Nanobody variants against a bacterial dopa 4,5-dioxygenase

The target is a bacterial dopa 4,5-dioxygenase, with this sequence: MPHFPDYHAHVYFDPEEAEEAGALCKAMKDSLGIAMGRVHSRPVGPHPRGSCQMTIPADRIGEALEWMMLNRGRFTVFCHGNSGNDLADHTAHVMWLGPSEALDISQFLPR

The binder is a nanobody (VHH) that starts from this sequence: EVQLVESGGGLVQPGGSLRLSCAASGFTSSILVMAWYRQAPGKGRELVAGIANGGNIAYADSVKGRFTISRDNAKNTLYLQMNSLRPEDTAVYYCAAIADDSDDPSKNKYYWGQGTLVTVSS

Here is the predicted structure of the unmutated complex.
Amino acid sequence: MPHFPDYHAHVYFDPEEAEEAGALCKAMKDSLGIAMGRVHSRPVGPHPRGSCQMTIPADRIGEALEWMMLNRGRFTVFCHGNSGNDLADHTAHVMWLGPSEALDISQFLPR
Amino acid sequence: EVQLVESGGGLVQPGGSLRLSCAASGFTSSILVMAWYRQAPGKGRELVAGIANGGNIAYADSVKGRFTISRDNAKNTLYLQMNSLRPEDTAVYYCAAIADDSDDPSKNKYYWGQGTLVTVSS
């Protein structure tokens, strides 16, 4: 069975929302003591919009999900487990808080 | 045993259309992605289009707007609708499936069909 030592949560936002989305992620970091990545105002990697990554240890995932349910507001969050299998992590080991969005999975497919 | 069986290849004039099918059977683990690859004579194999279990789709730039990938999950069948075909689309088209490796979930197993020839020629 897949095993997830940690999870990523990507908060998605439009360019004009970057400051507010960054503040949301900062609040999550301050409340839960979890790592916050860079605020990317444009799409990077598979992500369809601007995003900010939170890294959530496995033993904090329940708290983090509850926090996001209560606090994310309008922001869509793409959450996935990290198993060491990037393709599976972005296609099967996924959950969406809010409406799902299309990811660019081409980078995970063999050439 | 795992099997991928392609059909629908053939000879077509430039500007024409073809629809490829791939029937998948014998998988014991979840299929993460089904994809079409192609190999033209003297060239390496290249991704044409892929579709993930959750519905996310990737296309090679050379086929965007002309080709449409789809999957019937109930039948485990992959399709490729190819429109506005060009001579450079001439290739053997291969169905591929990417599944979890049941022995090492950090890795994938790759499965390939026998290929179906598409020739675009006047």

The site lies toward the target's C-terminus. It includes the helical residues L87, A88, T91 and S106, along with loop residues such as G84, N85, L103, I105, L109 and P110. Numbering runs sequentially along each chain and follows no antibody scheme. All structures and outcomes here are computed predictions, and no binding has been measured. Each step makes one mutation in the best design so far and is compared with that design.

1. Is the nanobody predicted to bind worse after V33P, in CDR1, than the starting design does? Result: Yes, it is predicted to bind far worse. The binder's V33 rests against target L87 and L109, whereas the proline variant cannot be placed reliably on the target. Proline restricts the backbone and lacks an amide hydrogen, so it may distort the segment that meets these leucines. V33 stays.

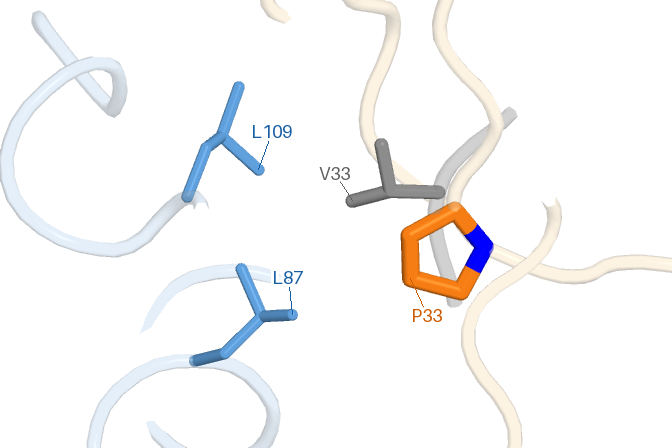
V33P laid onto the earlier design's pose, with the old side chain in gray, the new one in orange and target L87 and L109 in blue. The close-ups each come from a single predicted structure, whose polar contacts are dashed; the text counts only contacts that most of the models share.

2. How would binding shift if the binder took on K107R in CDR3? Result: It is not expected to shift. Lysine only grazes target N85, and arginine does the same. Exchanging one long, positive side chain for another seems to matter little at the rim of the interface, and K107 stays.

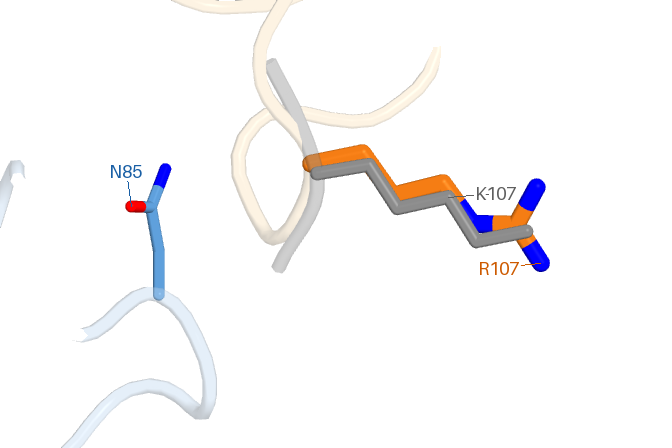
Binder mutation K107R beside target N85.

3. What is the likely effect of K107N? Result: No real change in binding is predicted. The shorter, neutral asparagine also makes only glancing contact with target N85. Together with step 2, this suggests that neither length nor positive charge matters much here. The mutation is not kept.

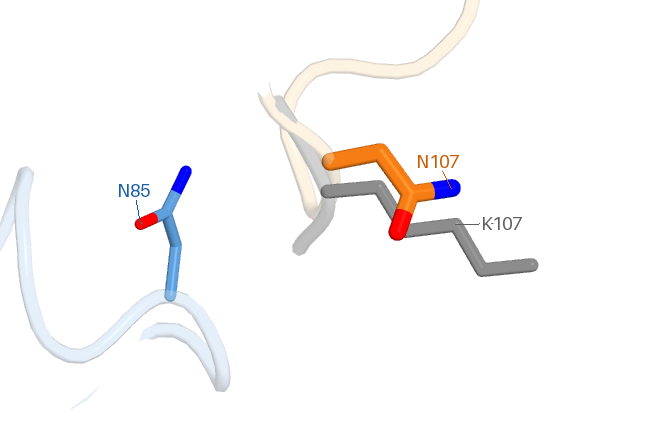
Binder mutation K107N beside target N85.

4. Does G54N, in CDR2, make a worse binder than the best design so far? Result: No, predicted binding is about the same. Glycine brushes target T91, and asparagine brushes H90 as well. Meanwhile, binder N56 loses its packing and backbone hydrogen bond with target L103, and the contacts do not explain why that carries no clear cost. G54 stays.

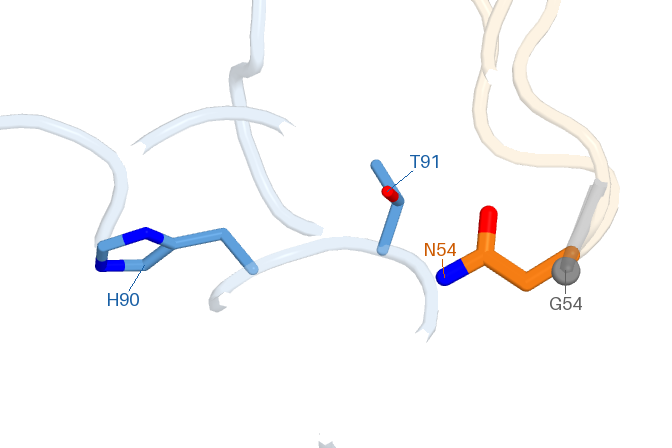
Binder mutation G54N with target H90 and T91.

5. How would binding respond to N108D in CDR3? Result: It is predicted to weaken. Both side chains hydrogen-bond to target N85. Elsewhere, binder P105 gains contact with target H3 and the backbone of binder K107 bonds to target N85, while binder N56 stops packing against target L103. These mixed changes give no clear explanation, though a negative charge may be costly where a neutral amide already supplies the bond. N108 stays.

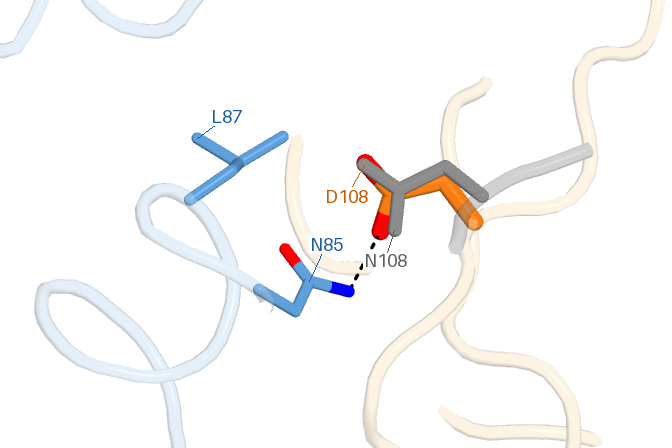
Binder mutation N108D with target N85 and L87.

6. What is the likely effect of A52L in CDR2? Result: A large loss in binding is predicted. The alanine's methyl group sits against target T91, and with leucine no dependable bound arrangement emerges. The space probably fits a small side chain and cannot take a bulky, branched one. A52 stays.

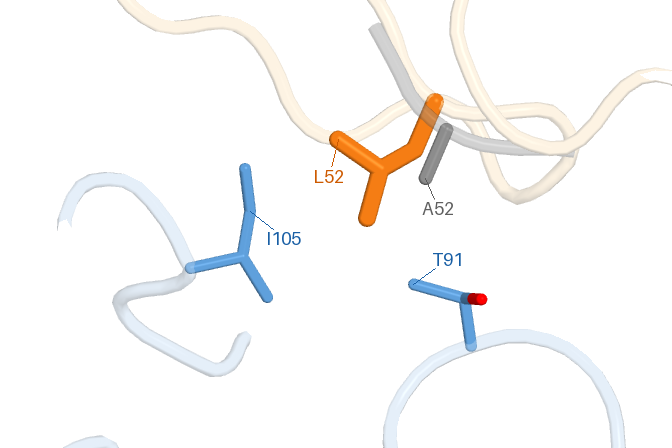
Binder mutation A52L with target T91 and I105.

7. Is the binder worse after V33M than the best design so far? Result: Yes, it is predicted to bind worse. Methionine keeps the contact with target L109 and reaches I105, but gives up L87. The backbone of binder K107 gains a hydrogen bond to target N85, and binder N56 loses its packing against target L103. Since proline also fares poorly, valine's compact, branched shape seems well matched to this hydrophobic patch, and it stays.

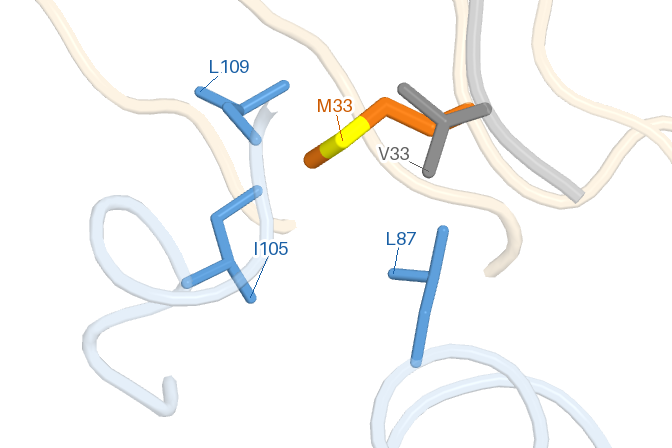
Binder mutation V33M among target L87, I105 and L109.

8. How would binding shift with S106N in the binder's CDR3? Result: It is expected to stay about level. Serine lies against target G84, and so does asparagine. The larger amide finds no additional partner, so there is little apparent difference between them. The serine stays.

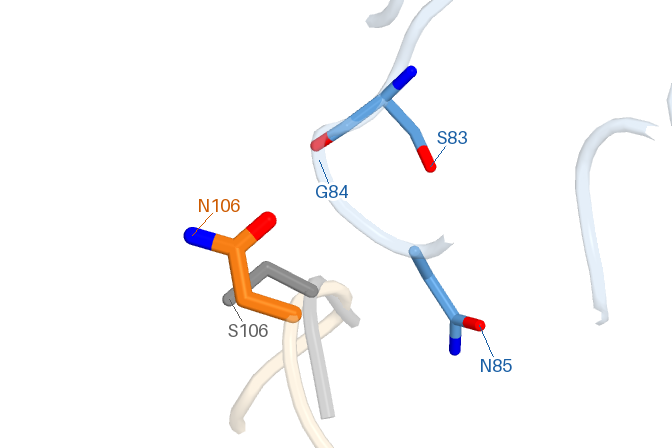
Binder mutation S106N near target S83, G84 and N85.

9. What is L32W, in CDR1, likely to do? Result: A loss in binding is predicted. Leucine makes nonpolar contact with L87 and A88 on a target helix, while the tryptophan variant has no trustworthy placement. A broad, rigid ring may be too large to lie against the helix as leucine does. L32 stays.

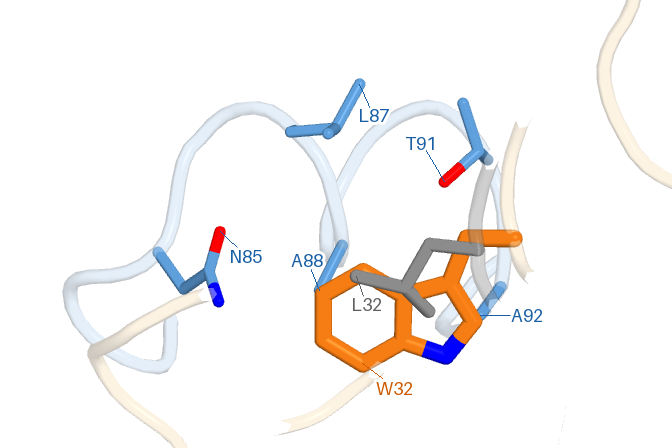
Binder mutation L32W with target N85, L87, A88, T91 and A92.

10. Does I98Y, in CDR3, leave the binder worse than the best design so far? Result: Yes, modelled binding is weaker. Isoleucine spans target L87 and P110, linking separate stretches of the site. With tyrosine the structure of the complex is uncertain, but its bulk and polar hydroxyl plausibly suit this nonpolar spot poorly. I98 stays.

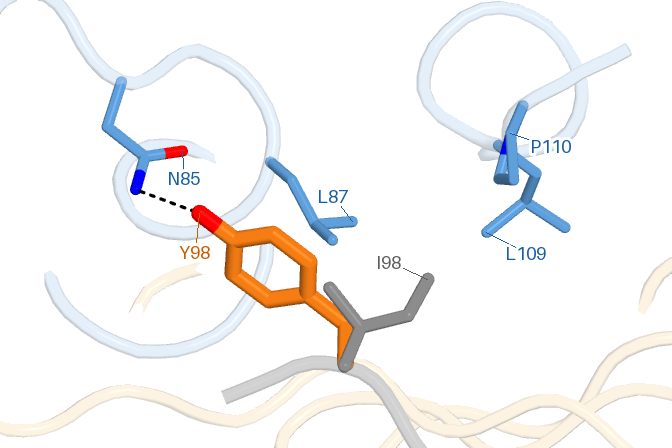
Binder mutation I98Y with target N85, L87, L109 and P110.

11. How would binding shift if the binder took on D100E in CDR3? Result: It is predicted to strengthen. Aspartate only skims target N85 and A88, whereas glutamate packs against A88 and hydrogen-bonds to target H93. The charge is unchanged, so the benefit probably comes from the reach of an extra methylene group. D100E is carried forward.

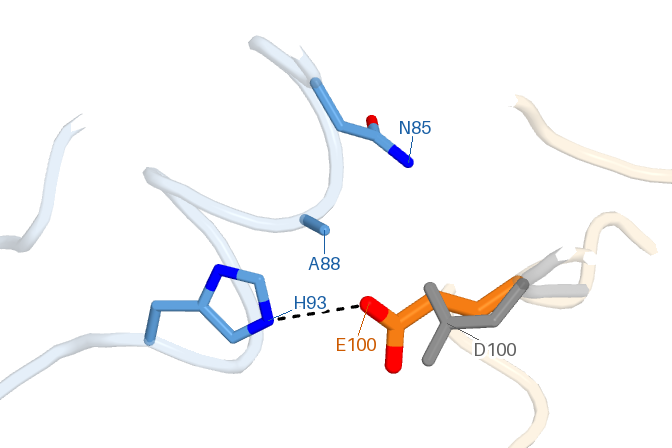
Binder mutation D100E with target N85, A88 and H93.

12. What is the likely effect of N53V in CDR2? Result: A gain in binding is predicted. Asparagine has no consistent partner on the target, but valine settles against target T91 and A92. Their methyl groups offer a small nonpolar surface that probably suits valine better than a polar amide. N53V joins D100E in the best design so far.

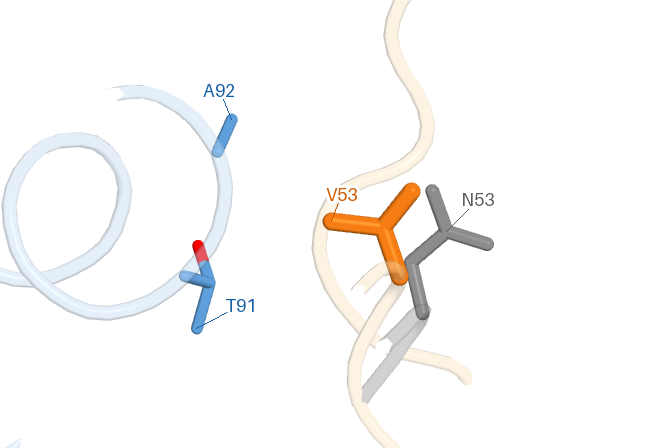
Binder mutation N53V beside target T91 and A92.

13. Is the binder worse after A58I, in CDR2, than the best design so far? Result: No, it is predicted to bind better. Alanine contacts target S106, and isoleucine keeps that contact while extending to target I105. In the binder's framework, W112 gains packing against target P110 and Y37 loses it against target R111. The larger side chain likely covers surface that alanine leaves exposed. A58I is carried forward.

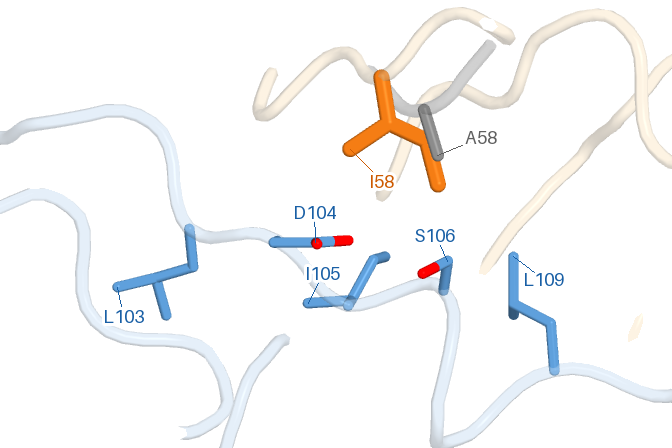
Binder mutation A58I with target L103, D104, I105, S106 and L109.

14. How would binding change with N56Y in CDR2? Result: It is expected to weaken. Asparagine lies against target A102 and L103 and hydrogen-bonds to the L103 backbone. Tyrosine still touches L103 and bonds to target W96, but loses A102 and the backbone bond, and binder I58 loses contact with target I105. Step 4 tolerates loss of that same bond, so the wider disturbance of packing may be the greater cost. N56 stays.

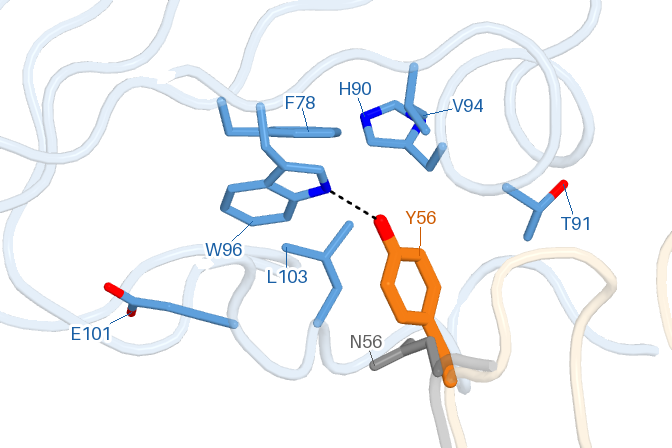
Binder mutation N56Y among target residues including W96, E101 and L103.

15. What is the likely effect of S106T in the binder? Result: No real change in binding is predicted. In the best design so far, this serine only lightly touches target G84 and N85. Threonine sits more closely against G84, but that contact appears to add little, and the mutation is not kept.

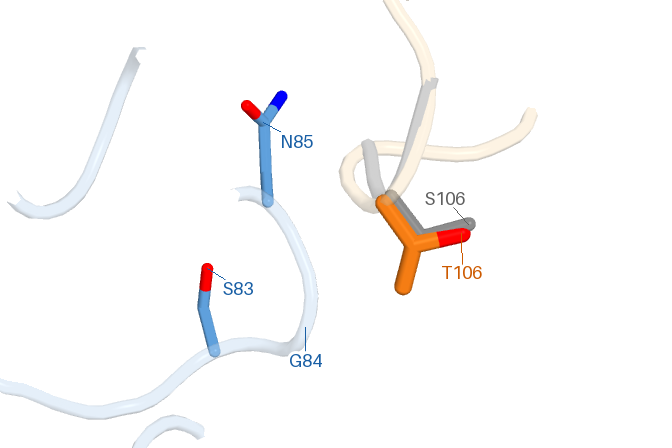
Binder mutation S106T near target S83, G84 and N85.

16. Is the binder worse with S106R than the best design so far? Result: No, it is predicted to bind about the same. Arginine also replaces serine's light contacts with packing against target G84, and it forms no salt bridge to the target. Serine, asparagine, threonine and arginine all fare alike, which suggests a tolerant position at the edge of the site. The serine stays.

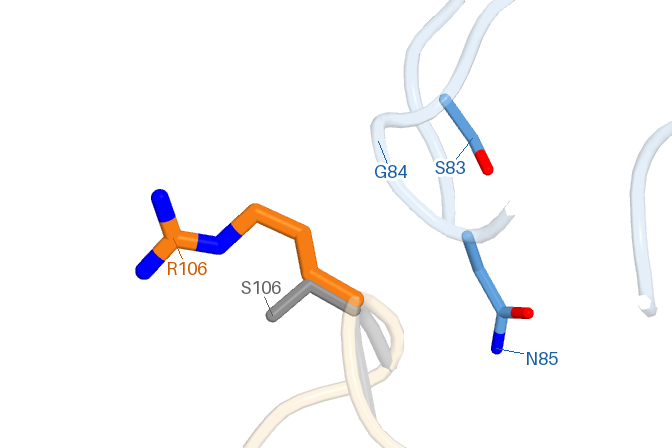
Binder mutation S106R near target S83, G84 and N85.

17. How would binding shift if the binder took on I58W? Result: It is not expected to shift. Tryptophan keeps the contact with target S106 and trades target I105 for packing and a hydrogen bond with target D104. Binder L47 also gains contact with target S106. The gains and the loss may roughly cancel, and I58 stays.

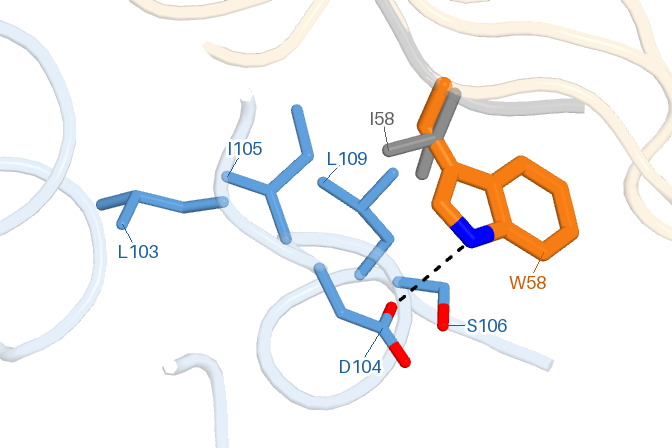
Binder mutation I58W with target L103, D104, I105, S106 and L109.

The best design overall is N53V+A58I+D100E, which is predicted to bind far better than the start and has a confidently modelled interface. Its sequence is: EVQLVESGGGLVQPGGSLRLSCAASGFTSSILVMAWYRQAPGKGRELVAGIAVGGNIIYADSVKGRFTISRDNAKNTLYLQMNSLRPEDTAVYYCAAIAEDSDDPSKNKYYWGQGTLVTVSS

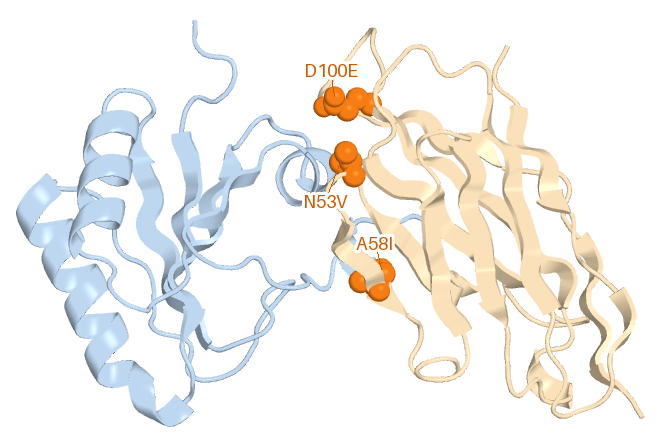
The whole final complex, with the target in pale blue, the binder in pale orange and the side chains of N53V+A58I+D100E as orange spheres.

Against this target, the predictions favor closely fitted aliphatic side chains over the hydrophobic patch of L87, L109 and P110. Binder L32, V33 and I98 converge on target L87, and binder V33 and L47 cover target L109. Binder I98 and the aromatic Y37, Y110 and W112 surround target P110, while binder Y37 and R45 hydrogen-bond to the target backbone at P110 and R111, respectively.

Along the target helix bearing A88, T91 and A92, the favored binder has a small residue at 52, a compact nonpolar one at 53 and the reach of glutamate at 100. That glutamate retains its packing against target A88 in the final model, although its bond to target H93 does not persist. Binder position 58 favors more bulk than alanine, with isoleucine and tryptophan about equal. Asparagines at binder positions 56 and 108 supply hydrogen bonds to the target's L103 backbone and N85, while binder positions 54, 106 and 107 are indifferent to the mutations tried.

The predictions argue against proline or methionine at binder position 33, leucine at 52, large aromatic rings at 32, 56 or 98, and aspartate at 108. They favor keeping the side chains that already fit snugly and adding reach or nonpolar surface where the binder falls just short of the target.